# Tuning a nanobody against a lipocalin-like protein

The target is a lipocalin-like domain-containing protein from Flavobacteriales: MKKILMMSLGVFALMSCSNDDENENAVSIVGTWKESKIVIYNGTNNAVLDTELPDDCDKKNTYEFTSNGILNSKIFYTKSDGICEEDGFFSESYTYDPATKKITVAGTTTDVIQLTQNELQIVYDVNDENGDGVDDQVVMFMYR

The starting binder is a 112-residue nanobody: EVQLVESGGGLVQAGGSLRLSCVASGILRSFGRTAWYRQPPGNERDWVATILGFLKAYADSVKGRFTVSRDNAKNTLYLQMNSLEPEDTATYYCWDSENNIWGQGTLVTVSS

Here is the predicted structure of the unmutated complex.
């Protein structure tokens, strides 16, 4: 609801109210992300084939996209004796084009399906996960 | 049961190139990490390169010279090795984290 008095200033007041938050409204991939799940979509009909939750070791993984174009990945794996061990810390260059929603890491390009303040969905791989001869879309869901 | 078989090793002159292949006998799940390691004569196995979905990572000693790739249709992991140096001489192994399995290895010898 707006008043006529504000209406005479209202056009400029509306522009003021939509002010500098627009510079901060752009959702940035920059930050540290963790896996929430992997969802595998059937290549023929896009139905969910499978959902994989991270195990306790996978939950330790972090993926940090820096503002200067570096992806820092800290990755853990479960050894044959069941112990969760840090595999290493990997630093690779990345670029992200929000217009095309393409991300390139160390020369490999894939799609960002969704990027919000708290959720990132990246096509992790394209692979025939169920053996039917049609590649399926493997999507990593991440949170921060 | 998944098995991994490496091939493509051999003798090559310094500055040369080789492409290693690692063929899986069953479906490799994409969220499992697959990697190349190498064991120089008389030494421990060292990490070389990893594919973890869209992520690729390389040891500093091979960065810019080696390229890892995966052809999911062929269940095959590749390691393209360029600008080979005598220090690259090793038995090369592929590894799959999900099944915790290793291949038998393929020997690469780089002569000066």
């Amino acid at each position: 609801m707006k008043k006529i008095l504000m209406m005479s200033l209202g056009v400029f007041a509306l522009m003021s109210c939509s002010n500098d938050d627009e510079n901060e409204n752009a959702v940035s991939i920059v930050g540290t992300w963790k896996e929430s799940k992997i969802v595998i979509y059937n290549g023929t009909n896009n139905a969910v084939l499978d959902t994989e939750l991270p195990d306790d070791c996978d939950k330790k993984n972090t993926y940090e996209f820096t503002s200067n174009g570096i992806l820092n990945s800290k990755i853990f794996y479960t050894k044959s004796d069941g112990i969760c061990e840090e595999d290493g810390f990997f630093s690779e260059s990345y670029t992200y084009d929000p217009a095309t929603k393409k991300i390139t890491v160390a020369g490999t390009t894939t799609d960002v399906i969704q990027l919000t303040q708290n959720e990132l969905q990246i096509v992790y791989d394209v692979n025939d996960e169920n053996g039917d001869g049609v590649d399926d879309q493997v999507v990593m869901f991440m949170y921060r | 049961e998944v098995q991994l078989v490496e091939s493509g090793g051999g003798l090559v002159q310094a500055g040369g190139s080789l492409r290693l292949s690692c063929v899986a006998s069953g479906i490799l799940r994409s969220f499992g990490r697959t990697a190349w390691y190498r064991q120089p004569p008389g030494n421990e196995r060292d990490w070389v390169a990893t594919i973890l979905g869209f992520l690729k990572a390389y040891a500093d000693s091979v960065k810019g010279r080696f390229t890892v790739s995966r052809d999911n249709a062929k269940n095959t992991l590749y390691l393209q090795m360029n600008s080979l140096e005598p220090e690259d001489t090793a038995t090369y192994y592929c590894w799959d984290s999900e099944n915790n399995i290793w291949g038998q290895g393929t020997l690469v010898t780089v002569s000066s």

The site is mostly β-strand, mixing hydrophobic and acidic side chains. In the binder's CDR2 loop, F54 rests against target V105, T110, I122 and Y124. In CDR1, S30 hydrogen-bonds to target D125, N127 and E129, while R29 and R33 form salt bridges.

All structures and outcomes here are computed, not measured. Numbering runs sequentially along each chain rather than following an antibody scheme, and residues are the binder's unless labelled as the target's. Each trial modifies the incumbent, the best design so far.

## Trial 1: L52→Q

The predicted effect of L52→Q on binding is neutral. This CDR2 glutamine still leans on target Y124 but lacks leucine's backbone hydrogen bond to it. The starting design remains the incumbent.

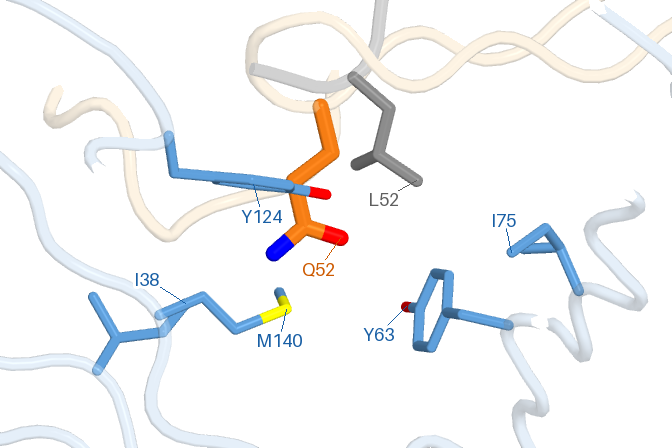
L52→Q near target I75 and Y124, with the old side chain gray, the new one orange and target residues blue. Throughout, dashed lines are the polar contacts of just the one model drawn; the text goes by what most predictions agree on, which may be fewer bonds.

## Trial 2: R33→D + G53→L

For R33→D + G53→L, computed binding is far weaker, and the binder cannot be placed reliably. Aspartate would put a negative charge where R33 pairs with target D87, while leucine may crowd CDR2 against target Y124 and D125. Either could be responsible.

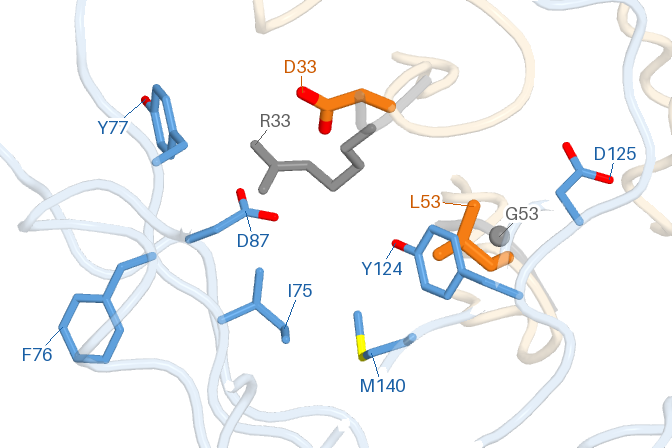
R33→D + G53→L laid onto the incumbent's pose, near target D87, Y124 and D125.

## Trial 3: F31→R

With F31→R, predicted binding rises. Phenylalanine in CDR1 lies against target I38 and E52 with no charge to offer. Arginine keeps the contact with target I38 and forms salt bridges with target E35, E52 and D58. A long stem with a positive tip seems to suit this acidic cluster, and R31 carries forward.

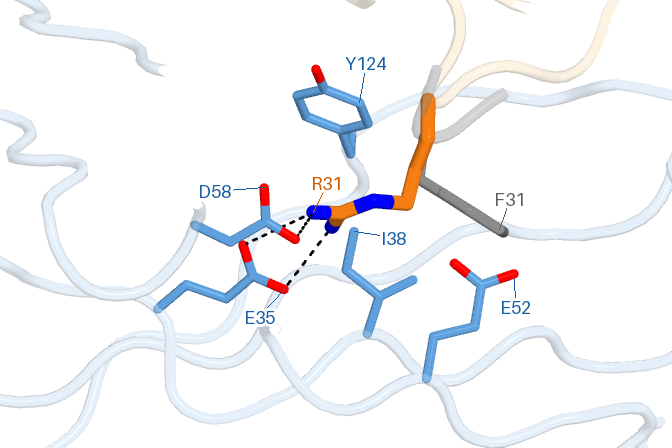
F31→R with target E35, I38, E52 and D58.

## Trial 4: L52→H + L55→E + Y58→K

If CDR2 takes on L52→H + L55→E + Y58→K, the complex is expected to form less readily. H52 and E55 hydrogen-bond to target Y124 and S73 respectively, and position 58 stays unengaged. However, E55 puts a charge against target Y63 and F90, and R33 loses its salt bridge, costs that may outweigh the new bonds.

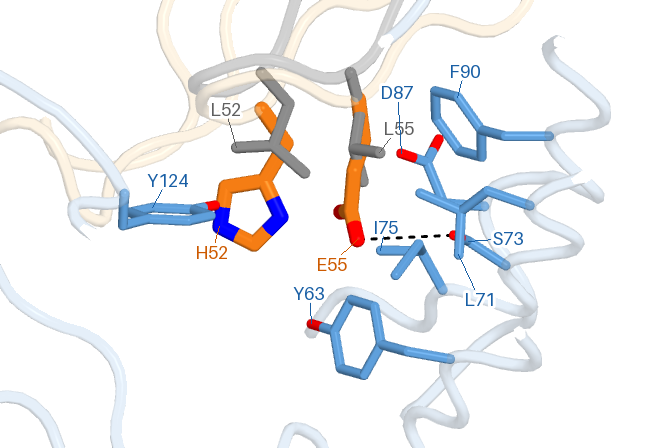
L52→H + L55→E with target Y63, S73, F90 and Y124.

## Trial 5: S30→M

In the predictions, S30→M looks like a far worse binder than the incumbent, with no dependable binding geometry. Serine fits against target D125 and V138 and hydrogen-bonds to target D125 and E129. Methionine lacks the hydroxyl and is probably too large.

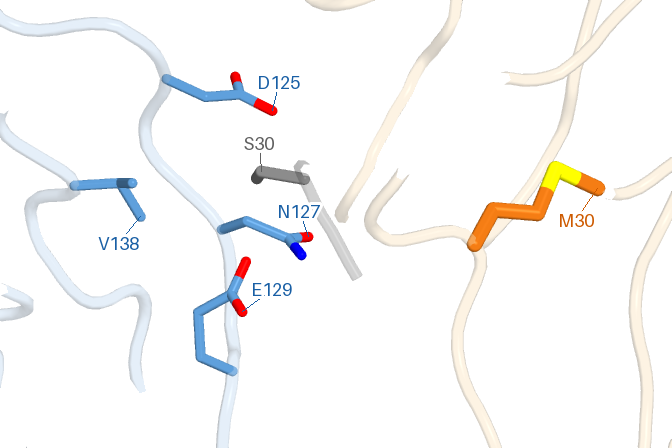
S30→M laid onto the incumbent's pose, near target D125, E129 and V138.

## Trial 6: I27→R

Predicted affinity is compromised by I27→R. This CDR1 position trades packing against target D128 for a hydrogen bond to its backbone and contact with target E129. No salt bridge forms, and L55 leaves target S73, I75 and F90. Nearby acids are apparently not enough to reward an arginine.

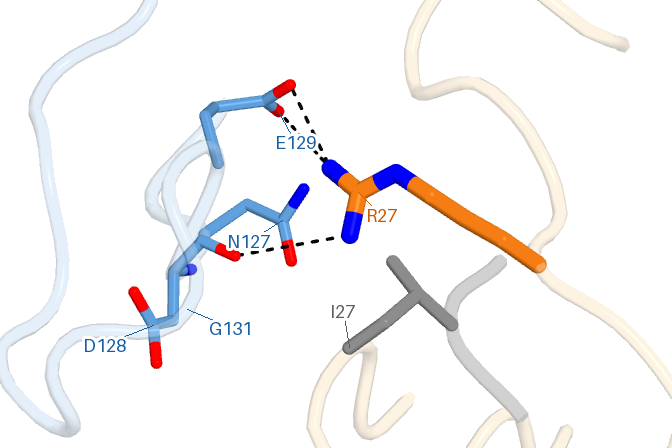
I27→R with target D128 and E129.

## Trial 7: R31→H + L52→Q

The modelled effect of R31→H + L52→Q on binding is negative. Histidine, shorter and mostly uncharged, hydrogen-bonds to target E52 but loses arginine's salt bridges. Q52 touches target Y124 and is neutral alone in trial 1, so H31 is the likelier cause.

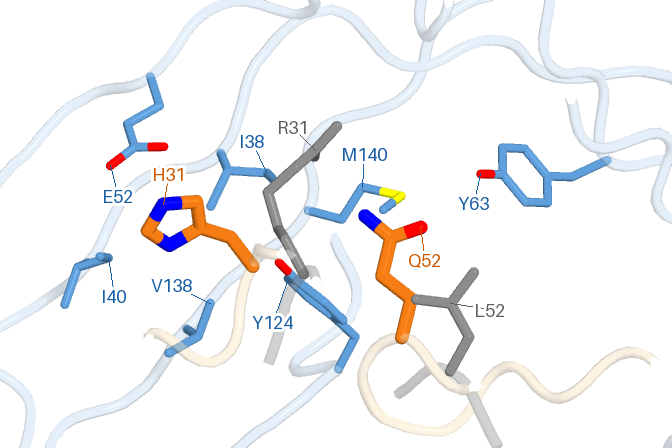
R31→H + L52→Q with target I38, E52 and Y124.

## Trial 8: R29→H + R33→K + F54→M

Computed binding is weaker for R29→H + R33→K + F54→M. H29 gives up salt bridges to target E52 and E129, and K33, though still positive, no longer holds target Y77 or D87. M54 keeps phenylalanine's hydrophobic partners, which suggests the lost charge pairs matter, though no change is isolated.

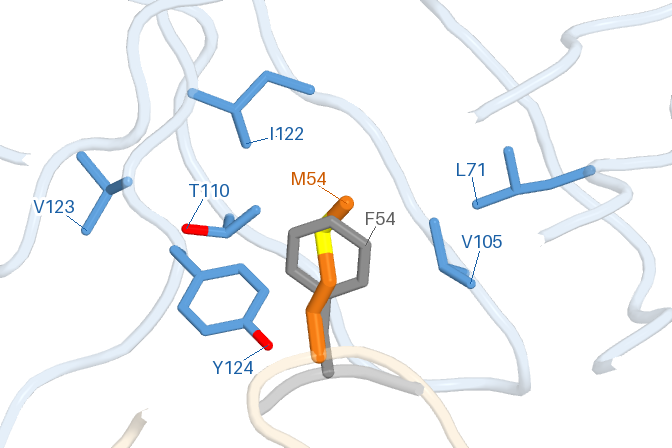
F54→M with target V105, T110, I122 and Y124.

## Trial 9: R31→W + L55→M

Given R31→W + L55→M, predicted binding drops. Tryptophan spreads over target I38, I40, E52, Y124 and V138 but cannot form salt bridges. M55 moves from target S73, I75 and F90 to target Y63, and the binder shifts. Broader packing at position 31 does not appear to cover these losses.

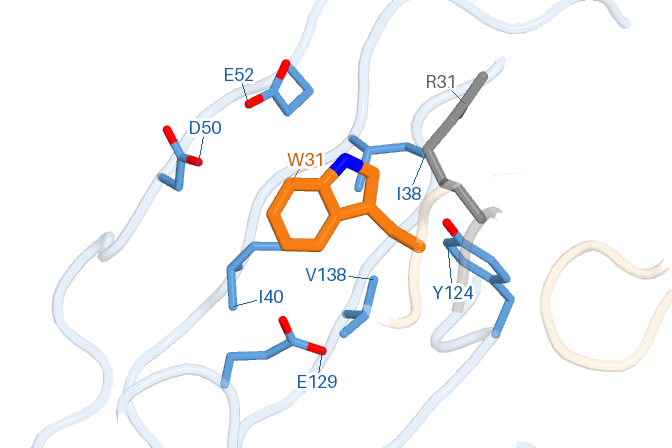
R31→W with target I38, I40, E52 and Y124.

## Trial 10: I27→T + L28→I

With I27→T + L28→I, the complex is predicted to form less readily. Both CDR1 positions disengage: 27 stops touching target D128, and 28 loses its backbone hydrogen bond to target N127. This end of the loop may be less well anchored.

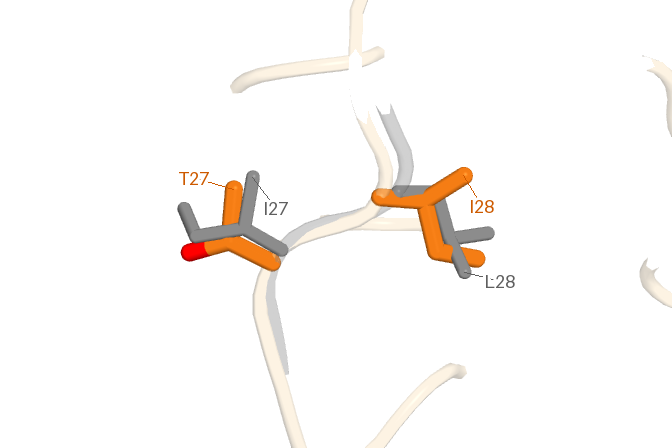
I27→T + L28→I, with the incumbent laid onto the new pose.

## Trial 11: I27→S + L55→V

As modelled, I27→S + L55→V looks like a much poorer binder than the incumbent. S27 lets go of target D128, and V55 touches target Y63 instead of target S73, I75 and F90. The binder settles differently, perhaps because the smaller side chains cannot reach the old partners.

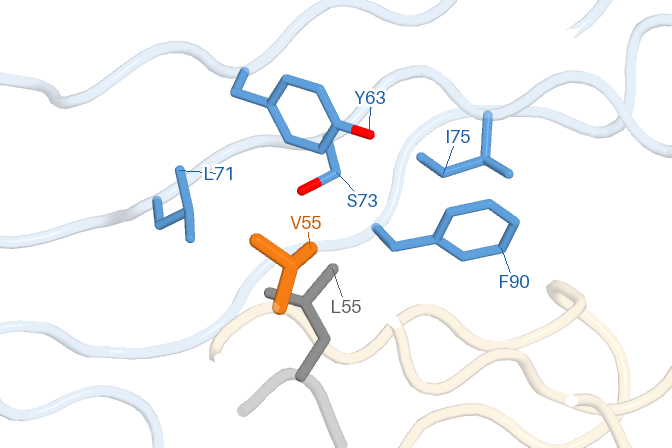
L55→V with target Y63, S73, I75 and F90.

## Trial 12: K56→L + S97→N

Predicted affinity is improved by K56→L + S97→N. Where lysine in CDR2 only grazes the surface, leucine settles against target T108. In CDR3, asparagine reaches target Y77, whereas serine has no lasting partner. Framework W47 also meets target F90. Either change may supply the gain, and both carry forward.

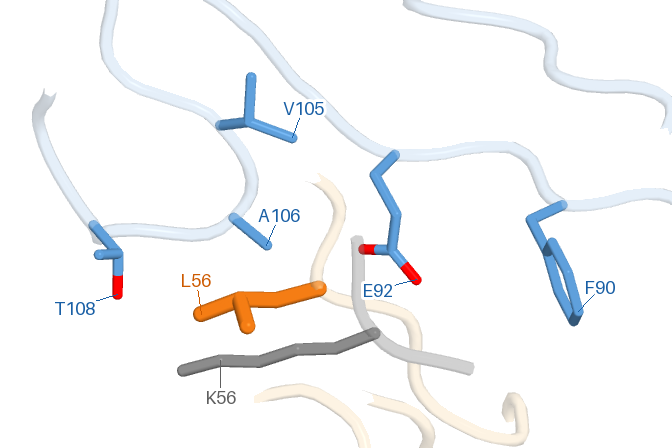
K56→L with target V105, A106 and T108.

## Trial 13: L28→I + L52→Q + L56→P

The computed effect of L28→I + L52→Q + L56→P on binding is positive. P56 touches target V105 as well as T108, Q52 trades packing for a backbone hydrogen bond to target Y124, and I28 stays off the surface. F54 and L55 gain packing, though S30 loses some hydrogen bonds. Proline may stiffen CDR2 in a useful shape, but the credit cannot be separated. All three changes join the incumbent.

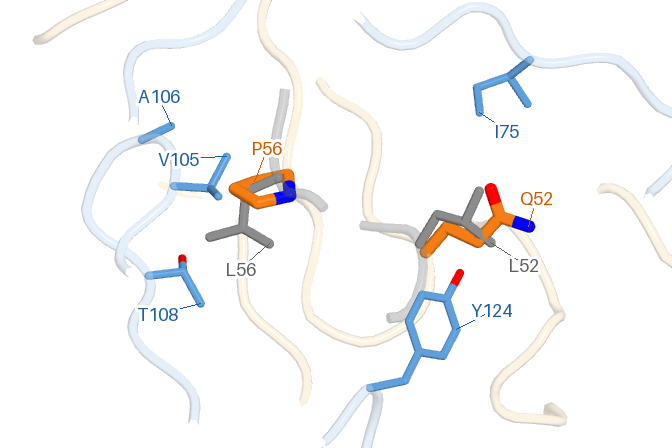
L52→Q + L56→P with target V105, T108 and Y124.

## Trial 14: N99→R

Computed binding is essentially unaltered by N99→R. This CDR3 position goes from no stable contact to merely brushing target Y77. Although N97 gains a hydrogen bond to target D87, the incumbent stays.

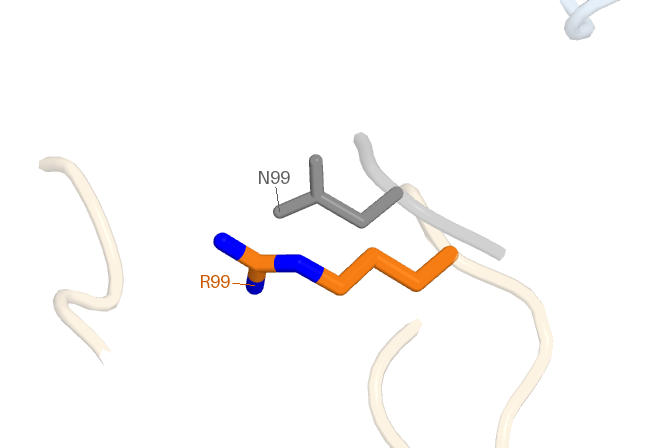
N99→R, with no target residue close enough to draw.

## Trial 15: G53→M

Given G53→M, predicted binding drops sharply. Glycine only skims target Y124, whereas methionine presses against target I38, Y124 and M140. The binder moves, breaking the hydrogen bonds from S30 to target D125 and from Q52 to target Y124. Bulk seems to disrupt the fit here, consistent with trial 2.

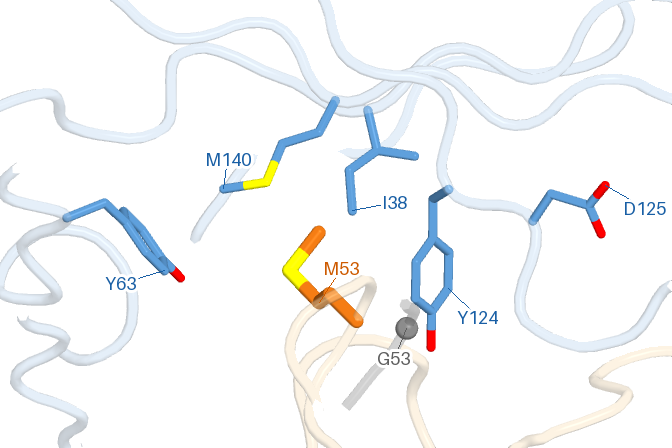
G53→M with target I38, Y124 and M140.

## Trial 16: F54→D + Y58→R + N100→G

After F54→D + Y58→R + N100→G, the complex is expected to form far less readily. D54 keeps the backbone bond to target Y124 but abandons the hydrophobic patch and sits near the like-charged target D125. That probably outweighs R58's new salt bridge to target E92. Position 100 in CDR3 is unengaged either way.

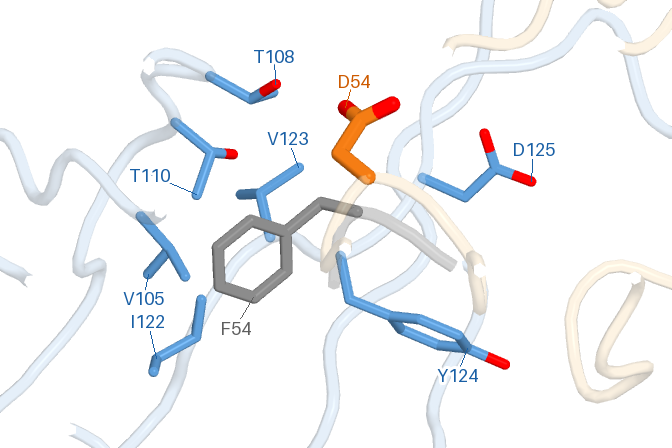
F54→D with target V105, I122, Y124 and D125.

## Trial 17: R31→H + Y58→N

In the predictions, R31→H + Y58→N looks like a far weaker binder than the incumbent. Histidine again forfeits the salt bridges to the acidic cluster, while N58 loses tyrosine's contacts with target E92 and A106. The binder shifts, plausibly because both loops loosen together.

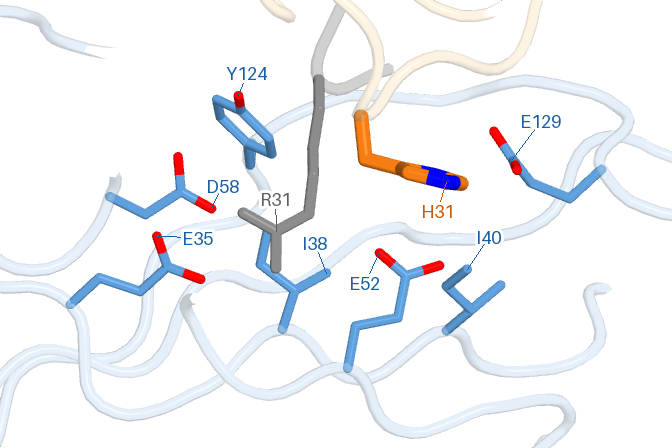
R31→H with target E35, E52 and D58.

## Trial 18: R33→Y + F54→I + A57→V

Predicted affinity is severely compromised by R33→Y + F54→I + A57→V. Y33 touches target Y77 but reduces the salt bridge with target D87 to a hydrogen bond. I54 loses packing against target I103, V105, I122 and Y124, hinting that shape matters alongside hydrophobicity. V57 keeps target F90 and adds contact with target E92.

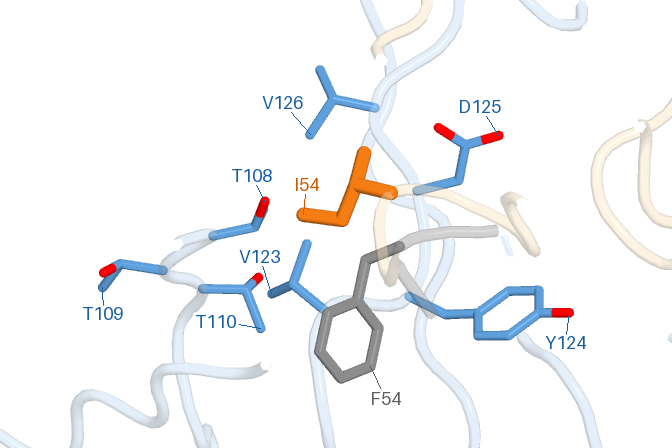
F54→I with target T110, Y124 and D125.

## The final design

The best design comes from trial 13: EVQLVESGGGLVQAGGSLRLSCVASGIIRSRGRTAWYRQPPGNERDWVATIQGFLPAYADSVKGRFTVSRDNAKNTLYLQMNSLEPEDTATYYCWDNENNIWGQGTLVTVSS

It carries L28→I + F31→R + L52→Q + K56→P + S97→N and is predicted to bind far better than the start, with a confidently modelled interface.

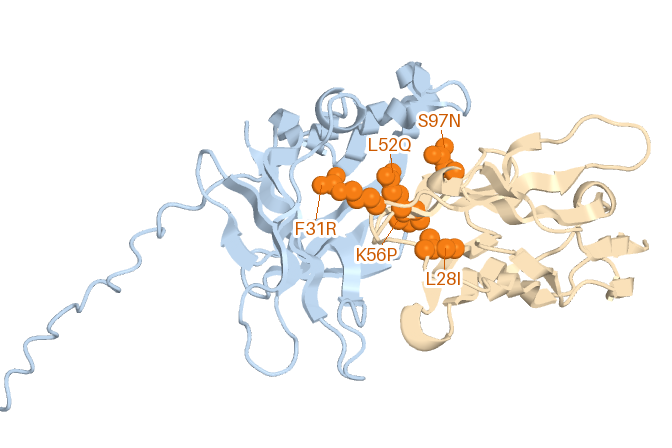
The final complex, with the target pale blue, the binder pale orange and changed side chains as orange spheres.

## What this target wants

In CDR1, the predictions favor arginine at 31, facing target E35, E52 and D58, which is the only gain traced to a single change. They also favor a small hydrogen-bonding serine at 30 beside target D125, and arginine at 33 for target D87.

In CDR2, they favor glycine at 53, followed by a nonpolar stretch: phenylalanine at 54 on the patch around target V105, I122 and Y124, leucine at 55 and proline at 56. Y58 and N97 add contacts, as do framework W47, K63, R70 and N72. The preferences at 33 and 54–56 rest on combined changes and are less certain.

The predictions argue against bulk at 30 or 53, replacing I27, giving up CDR1's salt bridges and, more tentatively, acids at 33, 54 or 55. An extra contact seems to be worth little if it displaces those already holding the loops in place.